# Mutating a nanobody against Cas2

The target is the CRISPR-associated endonuclease Cas2 from Halomonas.

Target sequence: MAVTGVNWLVCYDIRDSRRLRRVHRCCRHWGMPLQRSVFACALKAEDLGVMIEELRSLMDEGEDDVRLYPIEDLANAIIQGTTRLPLMVESLIRMQQQGIVDDDREPEG

Starting nanobody, numbered sequentially rather than by an antibody scheme: QVQLVESGGGLVQAEGSLRLSCLVSGDISDGGLDGWYRQAPGKQREFVARITWTGLIDYADSVRGRFTISKDNSKKTLYLQMGSLQPEDTAVYYCRLRSYNSYWGQGTQVTVSS

This is the structural model for those sequences.
């Protein structure tokens, strides 16, 4: 059974407030807010392509930046400061370590 | 608290049609209805159809051309129009709301007899 844990960081810098709200809303549909303008996503390859296309339709490539960085997981993240990781991010990491995320699995990876 | 309720399942003869609905209740301001999945007895849950927040649509190859997904954002409802149904489409069908936590409905049984 395939397990898909957090494997992408999606980061953006959107110059227009209306586009920013739409990009942020899009990212909330795909992943979890990790910090301002940074989302943690658990994406299979086919999901990644759909998300990229959706983000491209919402941004202005001449003014905005959207960057997707592959990562292995968040298990070894170093968190400093007064704000803890959101409970949902902690729960997803725990589920990833246990293989539970696979309950959302799709027929093809 | 978010709840997803599927309806519209039932028993239908091969080549028949059904329309499934998924109604979302509760506070979902940061999530979006994602799609339909199904699980036949003894098999893994599989993807059927998806429509994203911006309207991008994707189908499993096994249903492409036979099923049509749609949504009504004002009613917070996701639909699956199933045509040309075959016995292999027999399964419990689930809708999903994708967010940082996935939400699933209870499922609705679709049974296709020959």
């Amino acid at each position: 059974m395939a397990v898909t844990g957090v494997n992408w960081l999606v980061c953006y810098d959107i110059r227009d407030s209306r586009r920013l709200r739409r990009v942020h809303r899009c990212c909330r549909h795909w992943g979890m807010p990790l910090q301002r303008s940074v989302f943690a996503c658990a994406l299979k390859a086919e999901d990644l392509g759909v998300m990229i296309e959706e983000l491209r339709s919402l941004m202005d490539e001449g003014e905005d930046d959207v960057r997707l960085y592959p990562i292995e997981d968040l298990a070894n993240a170093i968190i400093q400061g007064t704000t803890r990781l959101p409970l949902m991010v902690e729960s997803l990491i725990r589920m990833q370590q246990q293989g539970i995320v696979d309950d959302d699995r799709e027929p093809e990876g | 608290q978010v709840q997803l309720v599927e309806s519209g399942g039932g028993l239908v003869q091969a080549e028949g049609s059904l329309r499934l609905s998924c109604l979302v209740s509760g506070d979902i301001s940061d999530g979006g209805l994602d799609g339909w999945y199904r699980q036949a007895p003894g098999k893994q849950r599989e993807f059927v159809a998806r429509i994203t927040w911006t309207g991008l649509i994707d189908y499993a190859d096994s249903v492409r051309g036979r099923f049509t997904i749609s949504k009504d954002n004002s009613k917070k409802t996701l639909y699956l129009q199933m045509g040309s149904l075959q016995p292999e489409d027999t399964a419990v069908y689930y809708c999903r709301l994708r967010s940082y936590n996935s939400y699933w409905g209870q499922g609705t049984q679709v049974t296709v007899s020959s």

Nothing here rests on binding measurements; every structure and outcome is a prediction.

## Round 1: T54A

With T54A in the binder's CDR2, the complex is predicted to form more readily. The starting design has no reliable placement on the target, whereas A54 rests against the target's helical E54 and hydrogen-bonds to it through the backbone. Trimming the branched threonine may let the loop approach closely enough for that bond. This variant becomes the template, the design on which further mutations are made.

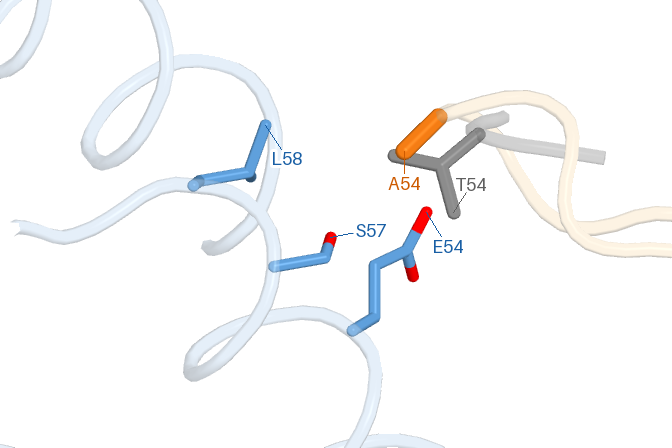
T54A near the target's E54, S57 and L58, with the old side chain in gray, the new one in orange and target residues in blue. Each close-up shows one of several predicted models, with close polar atoms joined by dashes; the text follows the consensus of the predictions, so the two can differ.

## Round 2: Y100D

Should Y100D be adopted in CDR3, the target is expected to be held far more weakly. The binder's Y100 lies against M32 on a target strand, and with aspartate the binder has no dependable binding mode. A short, charged side chain is probably a poor partner for greasy methionine. The tyrosine stays.

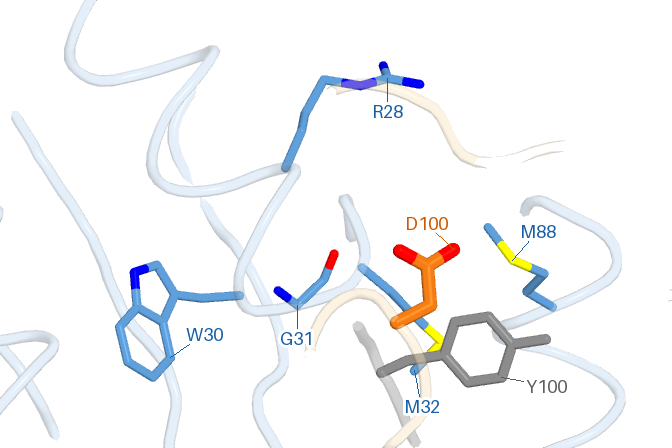
Y100D laid onto the template's pose, with the target's R28, W30, G31, M32 and M88.

## Round 3: T52Q

The CDR2 variant T52Q brings a large loss in predicted affinity. The template's T52 both leans on the target's E54 and hydrogen-bonds to it. Glutamine can donate hydrogen bonds too, but it reaches farther, and the variant finds no settled position. The contact may depend on a donor held close to the backbone, so T52 is kept.

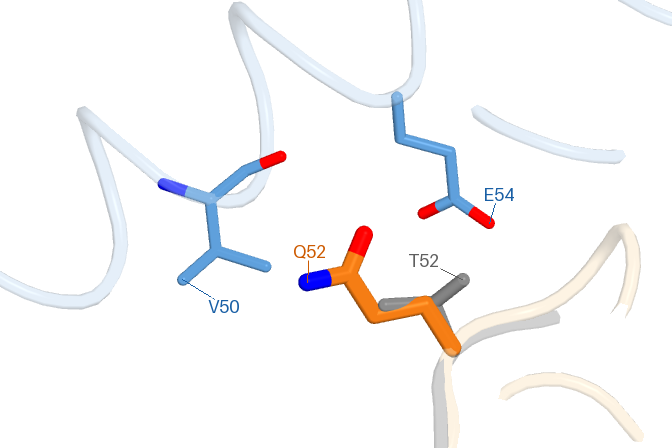
T52Q laid onto the template's pose, beside the target's V50 and E54.

## Round 4: Y100H

The complex formed by the binder bearing Y100H is likely far looser than with the template. Histidine keeps an aromatic ring where tyrosine meets the target's M32, yet the docking becomes uncertain. Its ring is smaller and more polar, which suggests that this spot needs tyrosine's broader nonpolar face. The mutation is dropped.

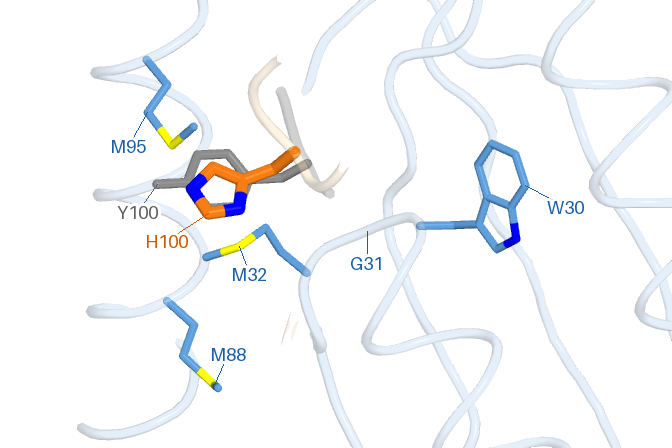
Y100H among the target's W30, G31, M32, M88 and M95.

## Round 5: A54H

Against the template, A54H is predicted to leave a much poorer binder. Alanine sits against the target's E54 and bonds to it through the backbone, while the histidine variant cannot be placed reliably. As with the original threonine, extra bulk plausibly holds the loop away from the helix. Alanine remains.

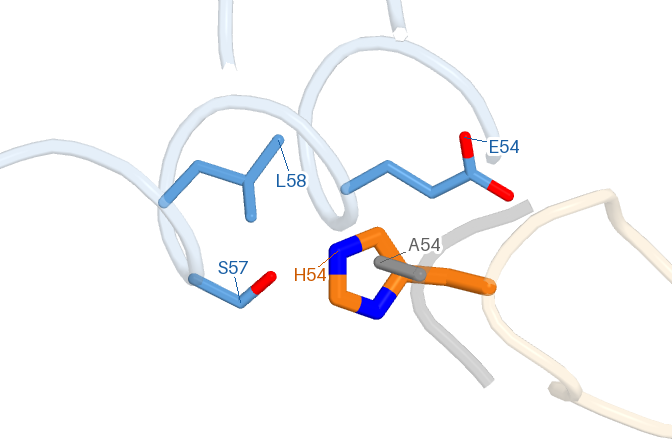
A54H beside the target's E54, S57 and L58.

## Round 6: D30G/W53R

Following D30G in CDR1 and W53R in CDR2, the target is predicted to be bound far worse than by the template. The binder's D30 forms a salt bridge with the target's R28 and a backbone hydrogen bond to H29. Its W53 spreads across the target's R22, R25, C26, H29 and L58, hydrogen-bonding to H29 and, through the backbone, to E54.

The double mutant has no clear binding mode. Glycine gives up the salt bridge, and arginine brings positive charge to a patch already rich in it. Either could be responsible, and neither is kept.

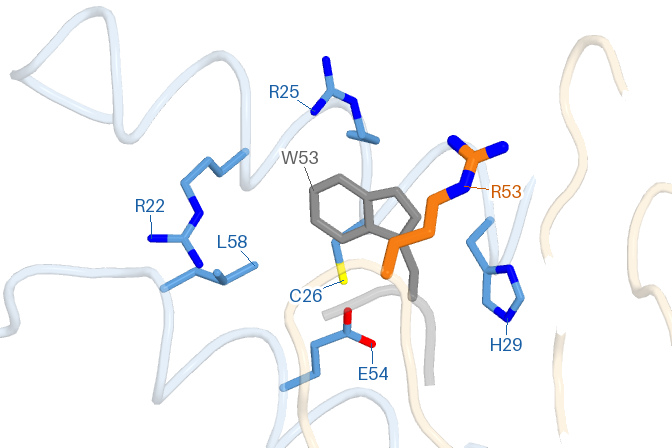
W53R with the target's R22, R25, C26, H29, E54 and L58.

## Round 7: W53S/S99L

With W53S/S99L, the modelled complex forms far less readily, and its arrangement is unresolved. Serine is much too small to cover the helical surface under the binder's W53, while S99 in CDR3 only grazes the target's H29 and W30. Losing the tryptophan looks the likelier cause, but the pairing leaves leucine's effect unknown. The template stands.

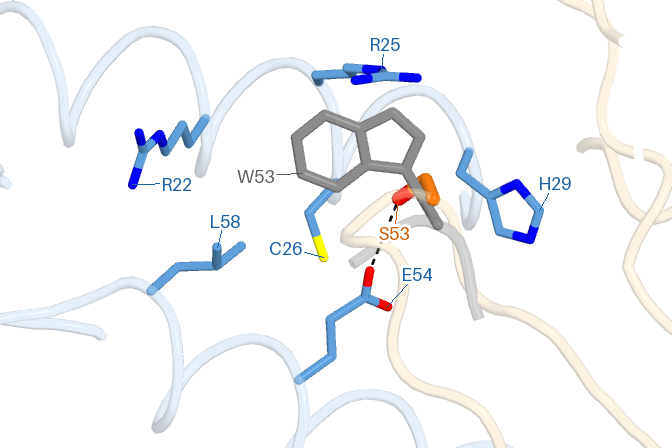
W53S with the target's R22, R25, C26, H29, E54 and L58.

## Round 8: A54I

Should A54I be adopted, the predicted hold on the target is far weaker. Isoleucine offers more nonpolar surface to the target's E54 than alanine does, but no trustworthy complex emerges. Threonine, histidine and isoleucine differ in polarity and all fare worse than alanine, so size is the likely constraint. A54 is retained.

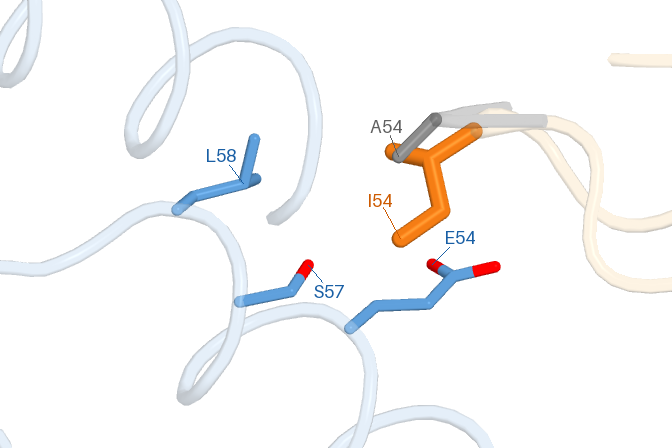
A54I beside the target's E54, S57 and L58.

## Round 9: Y100T

Variant Y100T shows a steep drop in computed affinity and no well-defined position on the target. Threonine keeps a hydroxyl but lacks the ring that lies against the target's M32. Together with aspartate and histidine, it suggests that tyrosine's reach and large nonpolar face matter here. Y100 stays in place.

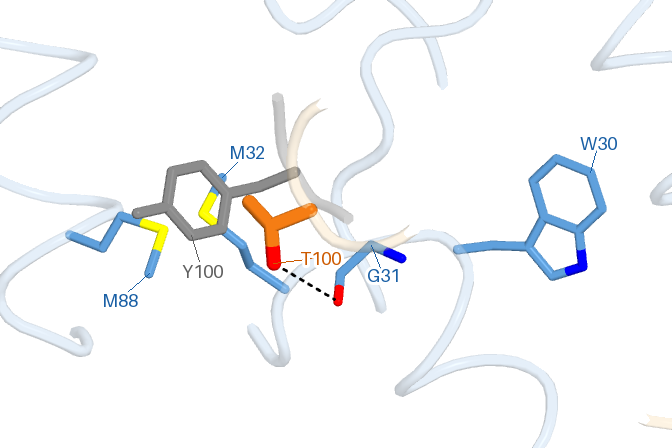
Y100T near the target's W30, G31, M32 and M88.

## Round 10: G32S/T52I

The complex with the binder bearing G32S/T52I is likely much looser than with the template. G32 in CDR1 brushes the target's H29, and a side chain there could crowd the contact or restrict the loop. Isoleucine keeps T52's branching but lacks the hydroxyl for bonding to the target's E54. The binder loses its defined placement, though the two effects cannot be separated, and both mutations are discarded.

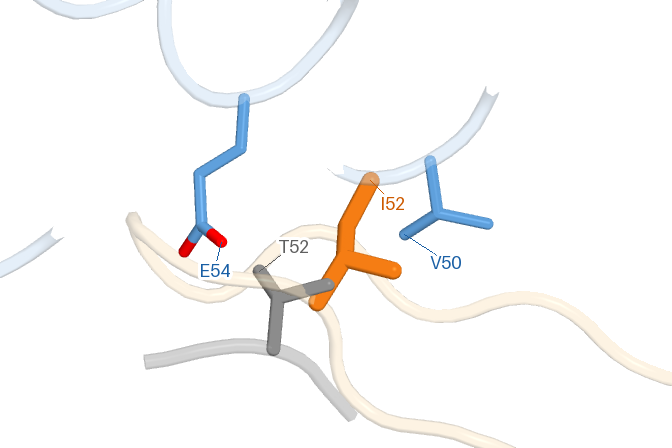
T52I laid onto the template's pose, beside the target's V50 and E54.

## Round 11: R98E

Against the template, R98E in CDR3 is predicted to make a far poorer binder. The arginine lies along the target's W30 and forms a salt bridge with D47. Glutamate puts a negative charge opposite that aspartate, and the docking is no longer reliable. Repulsion is a plausible contributor, alongside the loss of both contacts. R98 is kept.

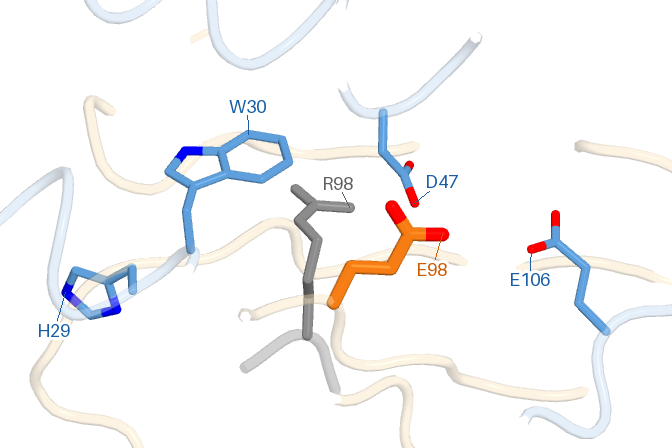
R98E laid onto the template's pose, with the target's H29, W30, D47 and E106.

## Round 12: G32K/T52H

Following G32K/T52H, the target is expected to be bound far worse, with no clear orientation for the binder. Lysine adds a long, charged chain where glycine skims the target's H29, and histidine puts a ring where threonine bonds to the target's E54. Crowding at either site could explain the result. The template is unchanged.

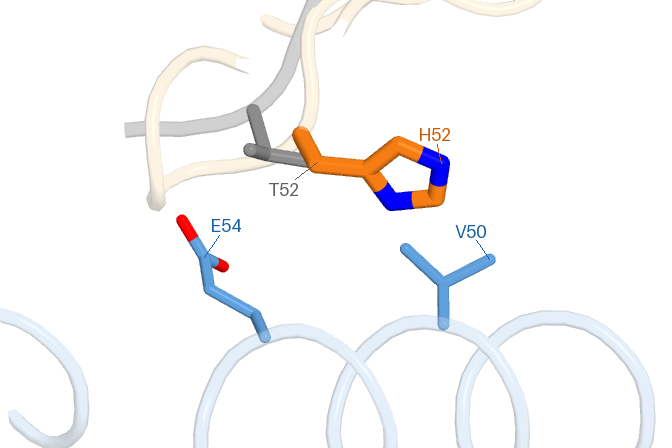
T52H laid onto the template's pose, beside the target's V50 and E54.

## Round 13: R98S

With R98S, the complex is predicted to form much less readily. Serine cannot match arginine's reach along the target's W30 or its salt bridge to D47, and the placement becomes uncertain. Since serine is neutral, repulsion is unlikely to be the whole story for R98E: arginine's own contacts appear to be needed. It stays.

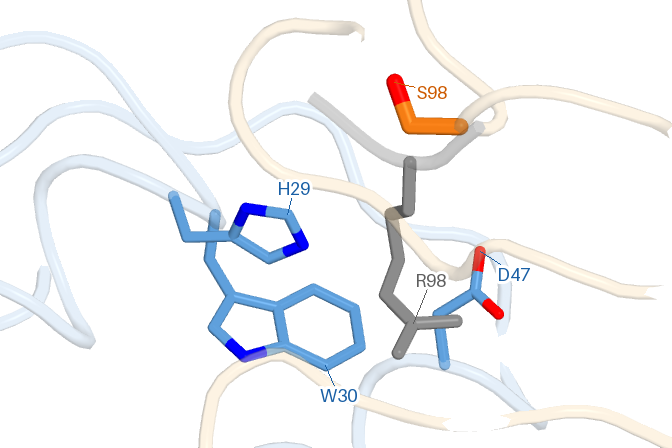
R98S near the target's H29, W30 and D47.

## Round 14: S99N

Should S99N be adopted, the target is predicted to be held about as tightly. Asparagine, like serine, makes only glancing contact with the target's H29 and W30. Elsewhere, the binder's D30 loses its backbone hydrogen bond to H29, at little apparent cost. With no clear gain, the template keeps serine.

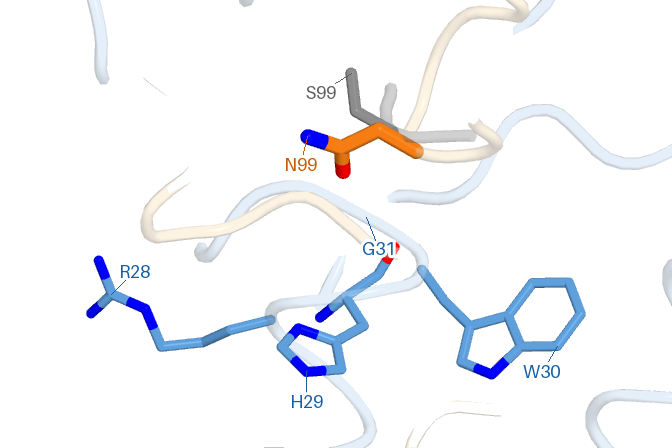
S99N near the target's R28, H29, W30 and G31.

## Round 15: T52Y

Variant T52Y suffers a large loss in predicted affinity and has no convincing fit to the target. Tyrosine has a hydroxyl, but carries it much farther out than the threonine that bonds to the target's E54. Every replacement so far, alone or paired, is larger than threonine, consistent with a tight site suited to a short donor. T52 remains.

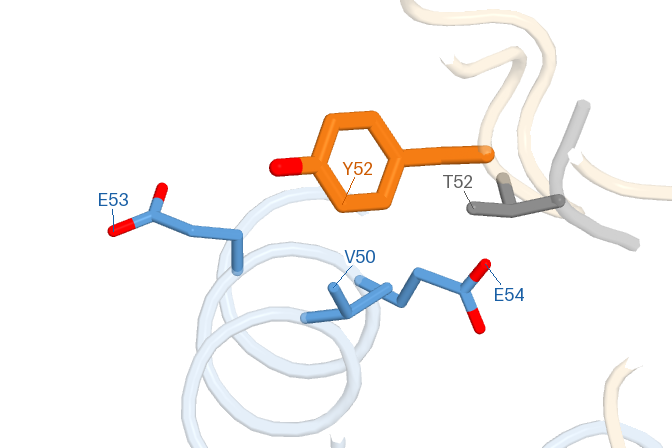
T52Y beside the target's V50, E53 and E54.

## Round 16: W53I

The complex with the binder bearing W53I is likely far looser than with the template, and its geometry is in doubt. Isoleucine is hydrophobic, but lacks the wide, flat ring that covers the target's R22, R25, C26, H29 and L58, and its side chain cannot hydrogen-bond. Replacing tryptophan is thus costly by itself, which could account for the earlier pairs containing W53R and W53S. The mutation is set aside.

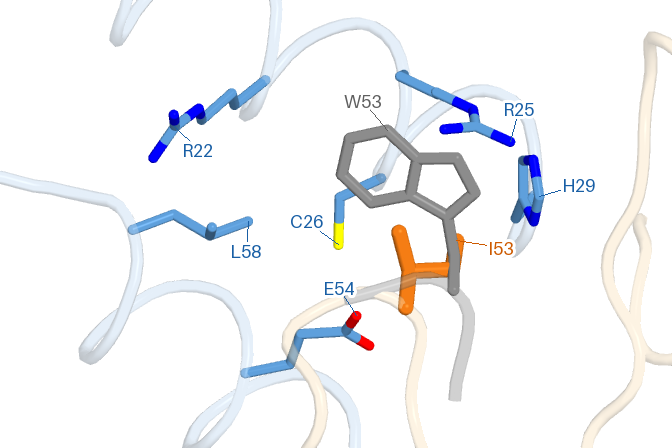
W53I with the target's R22, R25, C26, H29, E54 and L58.

## Round 17: L33S

Against the template, L33S in CDR1 is predicted to give a better binder. Leucine has no lasting contact with the target, whereas serine nestles against the target's W30. The binder's G32 gains a backbone-to-backbone hydrogen bond with H29, and its Y100 gains contact with the target's C41. Meanwhile, the binder's W53 loses its hydrogen bond to H29, as does the backbone link from D30.

The smaller residue seems to let CDR1 settle differently against the helix, a trade that pays off overall. This variant is the new template.

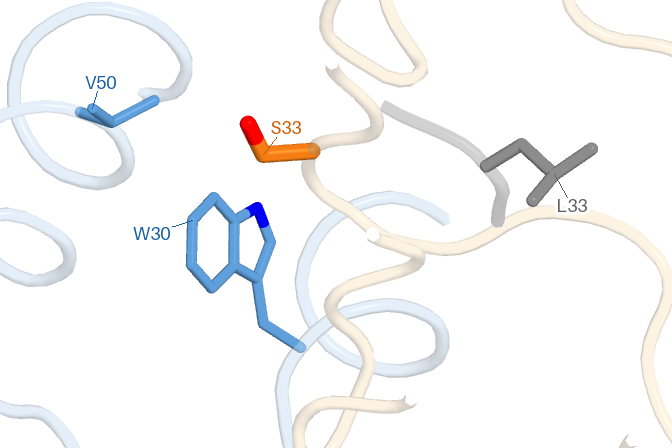
L33S with the old binder laid onto the new pose, near the target's W30 and V50.

## Round 18: S99N

Following S99N, now on the template carrying S33, the target is predicted to be bound worse. Position 99 still only skims the target's H29 and W30. However, the binder's G32 loses its backbone bond with H29, and Y100 loses contact with the target's V6 and C41.

Two of these contacts arrived with L33S, which may explain why a mutation that was neutral in round 14 now has a cost. Both times, asparagine disturbs a bond between CDR1 and the target's H29. Serine is retained.

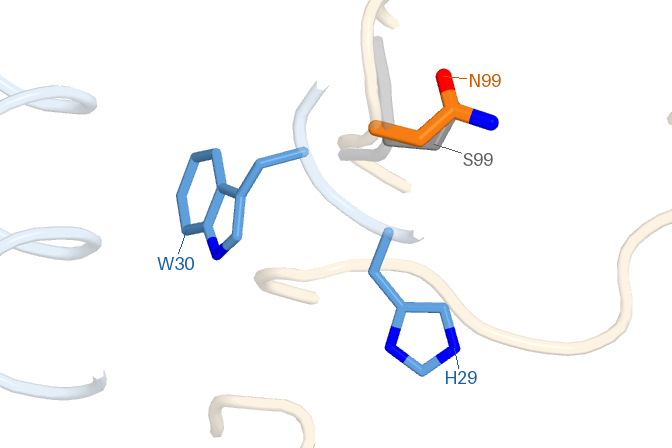
S99N beside the target's H29 and W30.

## Round 19: D34S/S102L

With D34S in CDR1 and S102L in CDR3, the complex is predicted to form more readily. Binder position 34 has no persistent target contact with either residue. S102 grazes the target's D104, and leucine grazes both D103 and D104. Elsewhere, the binder's Y100 loses contact with the target's L92, and its framework W104 with the target's E106.

These contacts do not explain the gain. Removing a negative charge might help against an acidic surface, but neither mutation is tested alone. Both are carried forward.

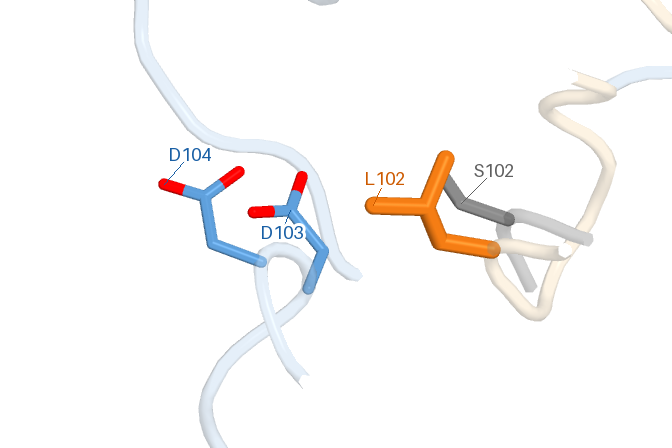
S102L near the target's D103 and D104.

## The resulting design

The best design overall carries L33S/D34S/T54A/S102L. It is predicted to bind far better than the starting nanobody, and its modelled interface is well defined.

Final sequence: QVQLVESGGGLVQAEGSLRLSCLVSGDISDGGSSGWYRQAPGKQREFVARITWAGLIDYADSVRGRFTISKDNSKKTLYLQMGSLQPEDTAVYYCRLRSYNLYWGQGTQVTVSS

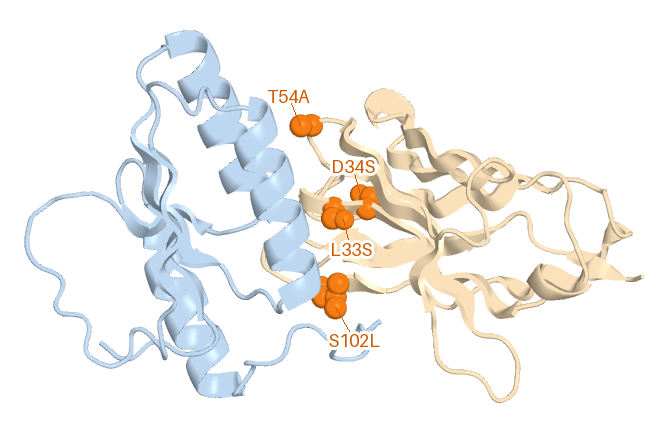
The whole final complex, with the target in pale blue, the binder in pale orange and side chains that differ from the start as orange spheres.

## What this target wants from a binder

The predictions favor two large aromatic residues. The binder's W53 covers the target's helical R22, R25, C26 and H29, while Y100 lies against the target's V6, G31, M32, C41, A42 and M95. Smaller substitutes fare badly at both positions, even hydrophobic isoleucine at 53 and aromatic histidine at 100.

They also favor positive charge facing the target's acidic helix. The binder's R98 forms a salt bridge with D47, lies against W30 and L43, and hydrogen-bonds to the backbone of A42; neither glutamate nor serine can replace it. Binder residues R96 and R50 pair with the target's D47 and E46 respectively, and framework Y37 hydrogen-bonds to E46. These three are untested by mutation, as are the binder's L56 against the target's E53 and E54, and its W104 against P107.

Where the loops come close to the target, the models favor small residues. Around the target's E54, that means threonine at binder position 52 as a short hydrogen-bond donor and alanine at 54. By the target's H29 and W30, it means serine at 33 and at 99, and probably glycine at 32, which is only ever changed in pairs. S34 and L102 are favored together, for reasons that remain unclear.

The changes to avoid, on these predictions, are shrinking W53 or Y100, replacing R98, adding bulk at 52 or 54, and putting asparagine at 99 once S33 is in place.